# Mutating an antibody Fv against a DUF4873 protein

The target is a DUF4873 domain-containing protein from Mycobacteriaceae.

Target sequence: MNPVYDGPATIRVNDAVHGARVRLTGHLDPIDGRYHWRGMVFDCHIDATLRLPQQVSVSIGDRTSNGQLTETTPWGTHGVSGVGVPPYAVD

Starting Fv, numbered sequentially along each chain: VH: QVQLQESGPGLVKPSQTLSLTCSFSGFSGPPDEVELGWIRQPSGKGLEWLAHILKKDRTSYNPSLKSRLTISKDTSKNQVSLKITSVTAADTAVYFCAHADKDELGFDYWGQGTLVTVSS VL: DIQMTQSTSSLSASVGDRVTITCRASQSISGYLNWYQQKPGKAVKLLIYYASNLESGVPSRFSGSGSGTDYTLTISSLQQEDFATYFCQQVVGTSVTFGQGTKLEIK

Predicted complex (target, then binder):
Amino acid sequence: MNPVYDGPATIRVNDAVHGARVRLTGHLDPIDGRYHWRGMVFDCHIDATLRLPQQVSVSIGDRTSNGQLTETTPWGTHGVSGVGVPPYAVD
Amino acid sequence: QVQLQESGPGLVKPSQTLSLTCSFSGFSGPPDEVELGWIRQPSGKGLEWLAHILKKDRTSYNPSLKSRLTISKDTSKNQVSLKITSVTAADTAVYFCAHADKDELGFDYWGQGTLVTVSS
Amino acid sequence: DIQMTQSTSSLSASVGDRVTITCRASQSISGYLNWYQQKPGKAVKLLIYYASNLESGVPSRFSGSGSGTDYTLTISSLQQEDFATYFCQQVVGTSVTFGQGTKLEIK
């Protein structure tokens, strides 16, 4: 799966703001007619005690989108997903 | 050129501790930043992840086996070791050492594996 | 923990065939899935990571696709060297889990 965006981002978890690298992709879902985006959060030092799934905001430049963290991997990276306008430009 | 070589006892009796060693070479960068994992395969069966050790000695273990597993790194010998306590016939398998890659979240280089048989 | 199921344990095909191997996760894994090739006497080889990304040095006849629970590995034109066992692997939650494997045999 080739990412639509691979680069720096900001993750807001509750009141905490974290720098990260994200690798995101998405598609328009033909069943619900909405854009679904998903990917992986790298280099983000999120509290390990955080309950998942966790609502977050993902910001890339001036774009901010709501999503959720879905899992923590054995490499300490985090799954992320959202529905609606993504935090990256879609041309 | 990256090289990974597994070494193990071949035969282990039930209830004993199985010790495995992976000797590594050819990685760019310091030996203490080399990140390796262990995967096993019983004969004619699938692959089972056991553990990996990342830089700064961060470890992750298969939750179903965690109480029996210890992974460690000896950078002076360029080795990563795995111990499995209280072995049974279910631990008979080929044991692979592999490079754990953070960007791929997987194992991009594997050794050839070493067979361990648990038998009375 | 997430279980990975490869419903086909063995598949027969001829050189030149288009082959599809499937992998199902017990719950959505959002594309965090890799594919591996295993041949007797050879090191296991990573083919595809993150569902669809081709590993460096892997021939372009290999491709991956899927989302949610259902993932596929496709070989567009099977070559002699592609007869092997293929495993999927997920990276979600606190574990790494592999499928049981699909052996691709000469018809």

All structures and binding effects described here are predictions; nothing has been measured.

## The rim of the site

The first mutant, heavy Asp101Asn, is a neutral change in predicted binding against the starting design, our initial reference. Either side chain at this CDR-H3 position only grazes target Trp75, so the charge seems to contribute little.

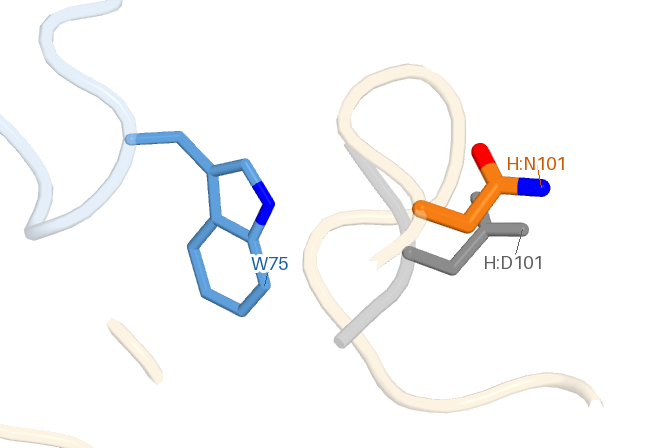
Heavy Asp101Asn beside target Trp75, with the old side chain gray, the new one orange and the target blue. These views use one predicted model apiece and draw its polar contacts as dashes; a bond that most other predictions lack is treated as absent in the text.

For this binder, light Asn53Ser is predicted to be binding-neutral. Asparagine in CDR-L2 brushes target Met1 and Asn2, and the smaller serine does the same.

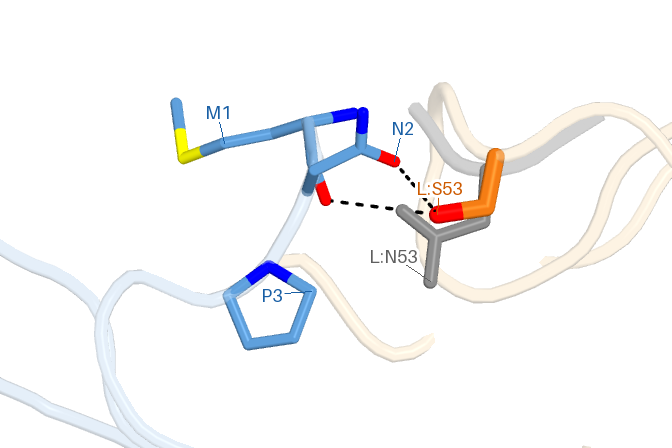
Light Asn53Ser with target Met1, Asn2 and Pro3.

Here light Ala51Val keeps predicted binding steady. This CDR-L2 position loses its faint contact with target Met1, while light Val91 settles against target Pro74. The reference stays as it is.

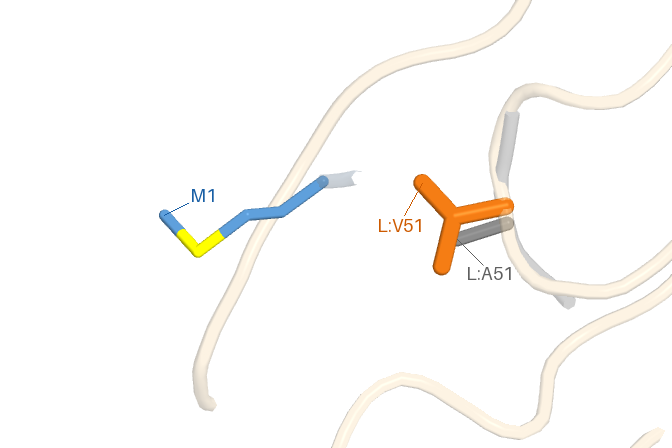
Light Ala51Val near target Met1, with the old binder superposed on the new pose.

Light Gly93His, in CDR-L3, also computes as a neutral change. Like glycine, histidine only skims the target stretch from Glu71 to Pro74. Hydrogen bonds appear from light Ser30 to target Arg38 and from light Tyr50 to target Arg23, but light Ser52 loses its bond to the target Met1 backbone.

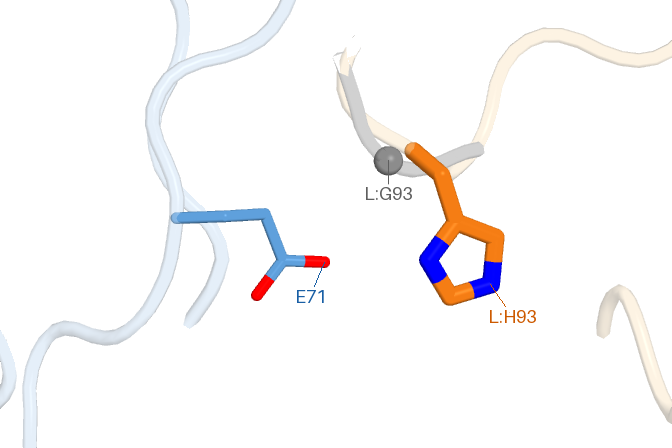
Light Gly93His near target Glu71, with the old binder superposed on the new pose.

## Around target Pro74, Trp75 and Arg38

For this binder, heavy Leu54Phe + Ser60Arg + Ala100Val + Leu105Asn severely hinders predicted binding. In the reference, heavy Leu54 and Ser60 of CDR-H2 lie against target Trp75 and Pro74 respectively, while heavy Ala100 and Leu105 of CDR-H3 also flank the tryptophan. The mutant cannot be placed reliably on the target. Added bulk and a polar replacement for leucine may spoil a snug hydrophobic pocket, but no single mutation can be blamed.

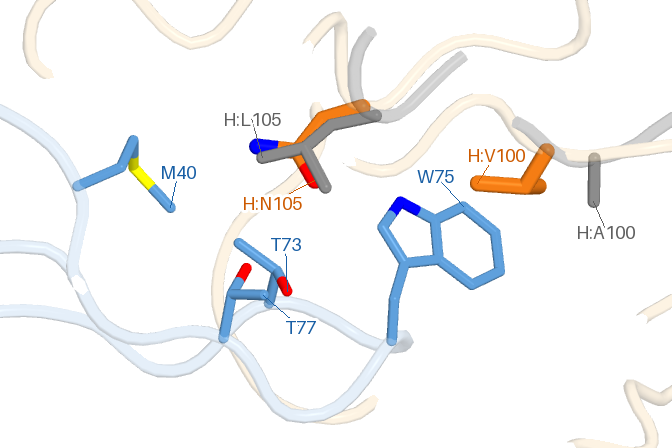
Heavy Leu105Asn + Ala100Val with target Met40, Thr73, Trp75 and Thr77.

Here light Ser30Asp raises predicted binding greatly and becomes the reference. Serine in CDR-L1 hardly reaches target Arg38, whereas aspartate lies against it and forms a salt bridge. That charge pairing is the likely source of the gain. Elsewhere, heavy Leu105 picks up target Phe42 and light Tyr32 picks up target Arg23, while heavy Ser60 loses its hydrogen bond to the target Pro74 backbone and heavy Ala100 eases off target Trp75.

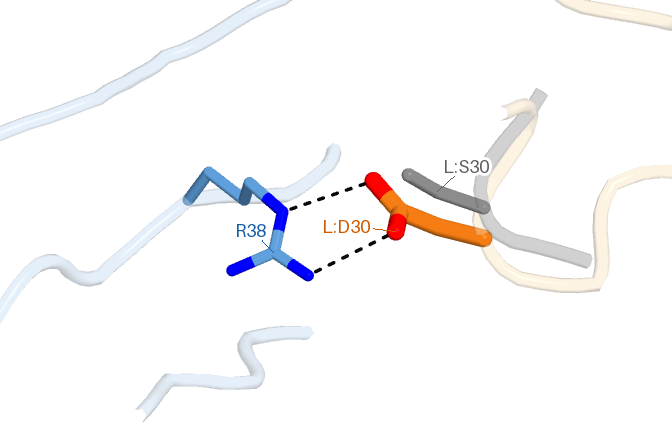
Light Ser30Asp and target Arg38, with the old binder superposed on the new pose.

## The heavy-chain loops

Heavy Asp101Glu is a neutral change in the model and is not kept. The residue gains a backbone hydrogen bond with target Trp75, and heavy Ser60 recovers its bond to target Pro74. As with asparagine, the side chain here seems to matter little.

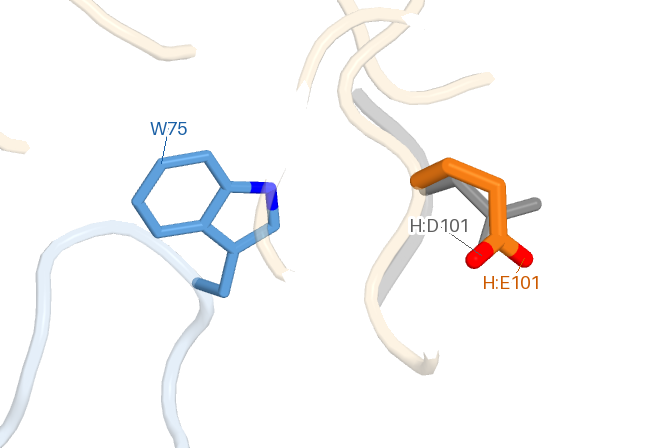
Heavy Asp101Glu beside target Trp75.

For this binder, heavy Gly106Asn helps predicted binding and is carried forward. The position only grazes target Trp75 before and after, but its CDR-H3 neighbours rearrange. Heavy Glu104 gains a salt bridge with target Arg23, heavy Ala100 returns to target Trp75, and heavy Asp103 trades its salt bridge with target Arg21 for a backbone hydrogen bond. My reading is that replacing a flexible glycine favors a better loop shape.

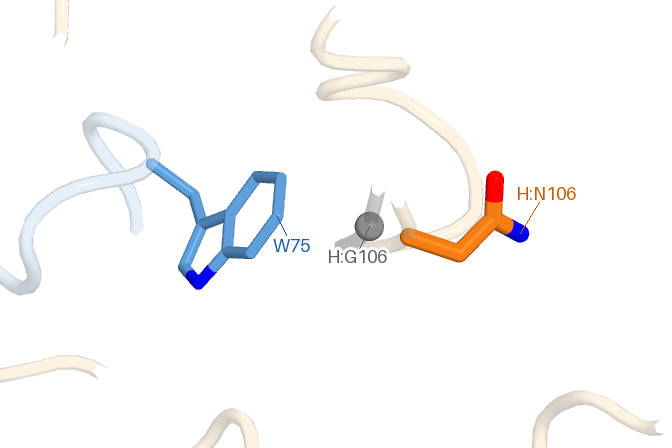
Heavy Gly106Asn beside target Trp75.

Here heavy Ser60Leu lowers predicted binding sharply. Both residues rest against target Pro74, and the only contact lost is a hydrogen bond from light Asn53 to the target Met1 backbone, so the contacts do not explain so large a drop. The position may have little room, which would also fit the earlier mutant carrying arginine here.

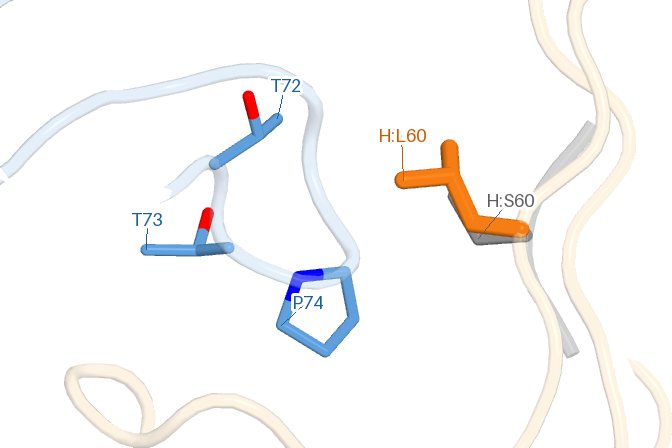
Heavy Ser60Leu with target Thr72, Thr73 and Pro74.

Heavy Phe107Arg is a large predicted setback. The phenylalanine, near the end of CDR-H3, presses against target Trp75, and with arginine the model finds no trustworthy pose. Putting a charge in place of an aromatic wall of the pocket is the probable cause.

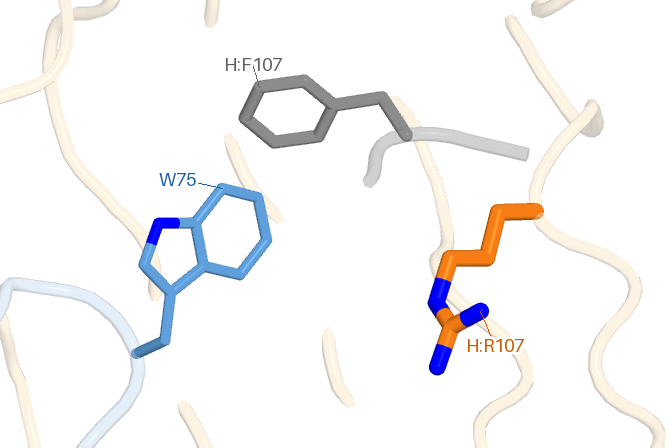
Heavy Phe107Arg and target Trp75, with the mutant superposed on the earlier design's pose.

For this binder, heavy Glu104Asp hinders predicted binding. Glutamate forms a salt bridge with target Arg23, but aspartate scarcely reaches it. The charge is unchanged, so the missing methylene appears to be what matters.

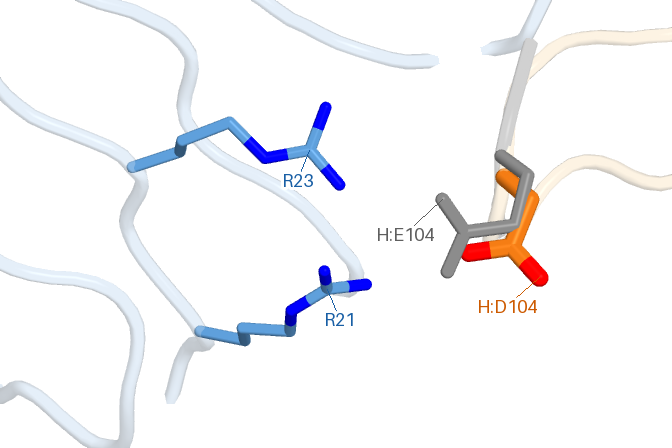
Heavy Glu104Asp with target Arg21 and Arg23.

## CDR-H3 and the light-chain loops against the target's strands

Here heavy Lys102Thr + heavy Leu105Pro + light Val91Ser + light Val92Trp raises predicted binding, and all four enter the reference. Heavy Thr102 sits against target Trp75, which lysine only brushed. Heavy Pro105 keeps target Phe42 and Trp75 but gives up Met40. In CDR-L3, light Ser91 holds valine's contact with target Trp75, and light Trp92 spreads across target Arg38, Gly39 and Met40, where valine covered just the methionine.

Heavy Glu104 also gains a salt bridge with target Arg21. In exchange, light Asp30 and Tyr32 lose their packing against target Arg38 and Arg23 respectively, and light Tyr50 loses its backbone hydrogen bond to target Met1. A broad indole and a loop stiffened by proline are both plausible contributors, but their effects cannot be separated from the others.

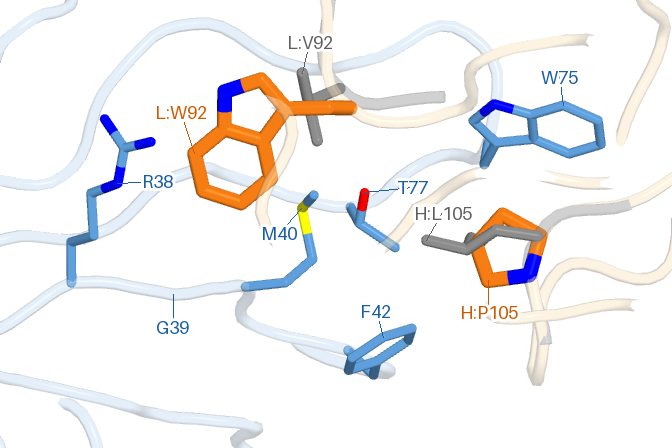
Heavy Leu105Pro + light Val92Trp with target Arg38, Gly39, Met40, Phe42 and Trp75.

Heavy Thr102Ile computes as a neutral change, so threonine stays. Both are beta-branched and both lean on target Trp75, suggesting that the hydroxyl is dispensable.

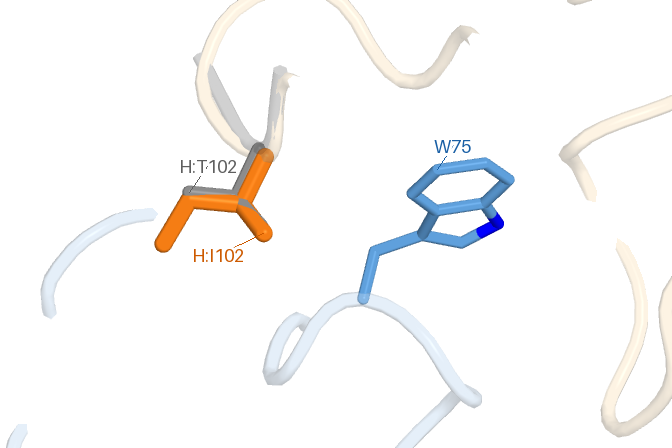
Heavy Thr102Ile beside target Trp75.

For this binder, heavy Asp103Glu is binding-neutral in the model. The backbone hydrogen bond with target Arg21 persists, and the carboxylate no longer sits close to target Asp43. That like-charge approach apparently costs little, and aspartate stays.

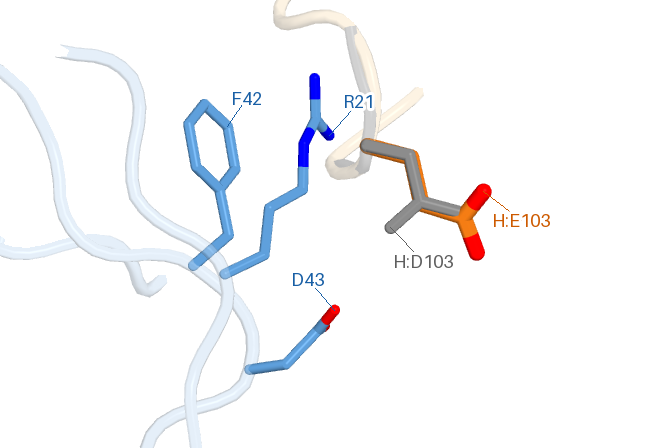
Heavy Asp103Glu with target Arg21, Phe42 and Asp43.

Here heavy Asn106Leu keeps predicted binding steady and is not adopted. Leucine, like asparagine, only skims target Trp75. Heavy Glu104 loses its salt bridge with target Arg21 but gains a backbone hydrogen bond with target Arg23, which light Tyr32 again lies against. Since such different side chains fare alike, the earlier gain here probably comes from removing glycine.

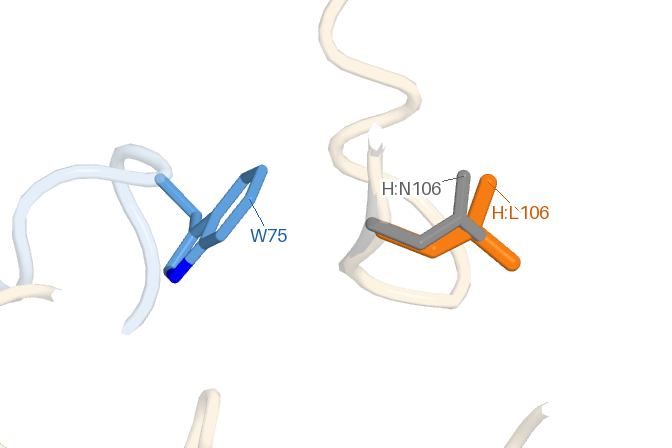
Heavy Asn106Leu beside target Trp75.

Heavy Asp103Ile + heavy Pro105Leu + light Gly31Phe + light Tyr32Gln is a large setback in predicted binding. Heavy Ile103 makes its backbone hydrogen bond with target Arg23 instead of Arg21, and heavy Glu104 loses its bridge to target Arg21. Heavy Leu105 retains target Phe42 and Trp75. In CDR-L1, Phe31 gains packing against target Met1 and Thr25, as does light Asp30 against target Arg38, but light Gln32 nearly loses target Met40. Taking the aromatic ring off that methionine could be costly, though none of these mutations is tested alone.

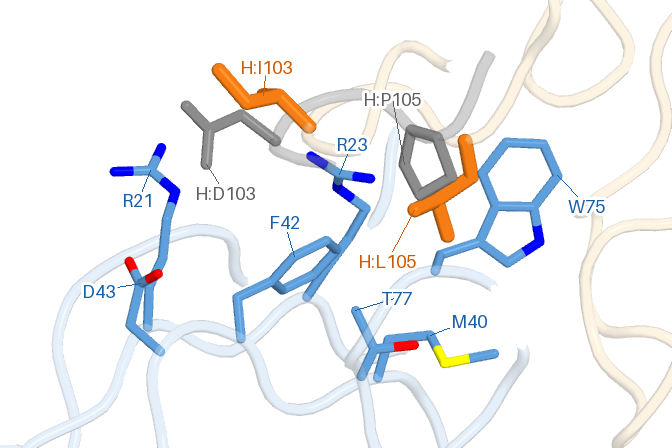
Heavy Asp103Ile + Pro105Leu with target Arg21, Arg23, Met40, Phe42, Asp43 and Trp75.

For this binder, heavy Lys56Asn + heavy Asp103Leu + heavy Phe107Arg + light Ser28Arg greatly hinders predicted binding. In the reference, heavy Lys56 brushes target His45, heavy Phe107 lies against target Trp75, and heavy Asp103 and light Ser28 make backbone hydrogen bonds with target Arg21 and Arg38 respectively. The mutant has no dependable pose. Heavy Phe107Arg has that effect alone in an earlier reference and may suffice here, though a new arginine near target Arg38 could add repulsion.

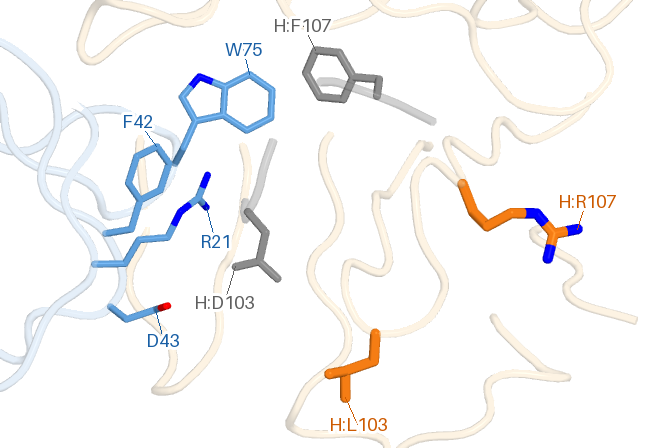
Heavy Asp103Leu + Phe107Arg with target Arg21, Phe42, Asp43 and Trp75, the mutant superposed on the earlier design's pose.

Here light Tyr50Leu keeps predicted binding steady, leaving the reference unchanged. Tyrosine in CDR-L2 covers target Met1, Pro3 and Arg23, while leucine keeps only the arginine and light Ser67 takes up the methionine. Heavy Glu104 loses its bridge to target Arg23, perhaps tolerably because it now also pairs with target Arg21.

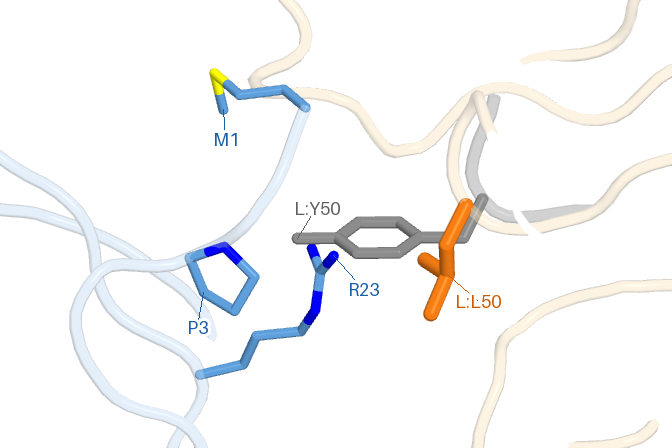
Light Tyr50Leu with target Met1, Pro3 and Arg23.

## The whole interface

The best design carries heavy Lys102Thr + Leu105Pro + Gly106Asn and light Ser30Asp + Val91Ser + Val92Trp. It is predicted to bind far better than the start, with a confidently modelled interface.

Final sequence: VH: QVQLQESGPGLVKPSQTLSLTCSFSGFSGPPDEVELGWIRQPSGKGLEWLAHILKKDRTSYNPSLKSRLTISKDTSKNQVSLKITSVTAADTAVYFCAHADTDEPNFDYWGQGTLVTVSS VL: DIQMTQSTSSLSASVGDRVTITCRASQSIDGYLNWYQQKPGKAVKLLIYYASNLESGVPSRFSGSGSGTDYTLTISSLQQEDFATYFCQQSWGTSVTFGQGTKLEIK

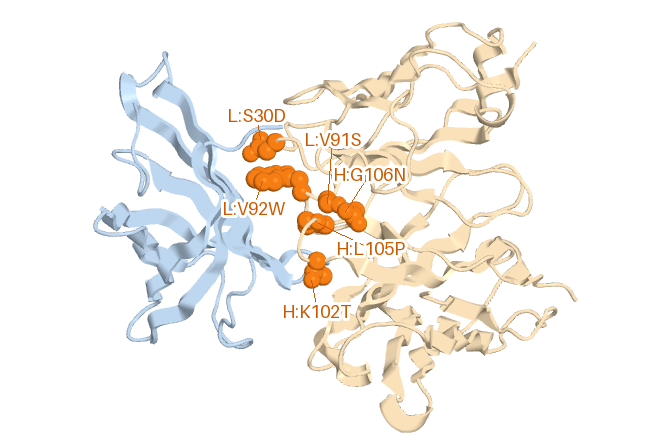
The final complex, with the target pale blue, the binder pale orange and the side chains that differ from the start as orange spheres.

The predictions favor a close-fitting, uncharged pocket around target Pro74 and Trp75. Heavy Trp49, His52, Leu54, Ser60, Ala100, Thr102, Pro105 and Phe107 line it, together with light Ser91 and Val96. Within it, the clearest preferences are for the small serine at heavy 60 and the aromatic ring at heavy 107.

Around the pocket, they favor acids that reach the target's arginines: aspartate at light 30 for Arg38, and the longer glutamate at heavy 104 for Arg21 and Arg23. Heavy 106 seems to prefer a side chain to glycine, with asparagine and leucine serving equally. Aromatics at light 32 and 92, over target Met40, also look useful, though that evidence comes only from combined mutations.

Heavy 101 and light 50, 51, 53 and 93 tolerate the changes tried but gain nothing from them. What the predictions warn against is bulk at heavy 60, a shorter acid at heavy 104 and a positive charge in place of heavy Phe107.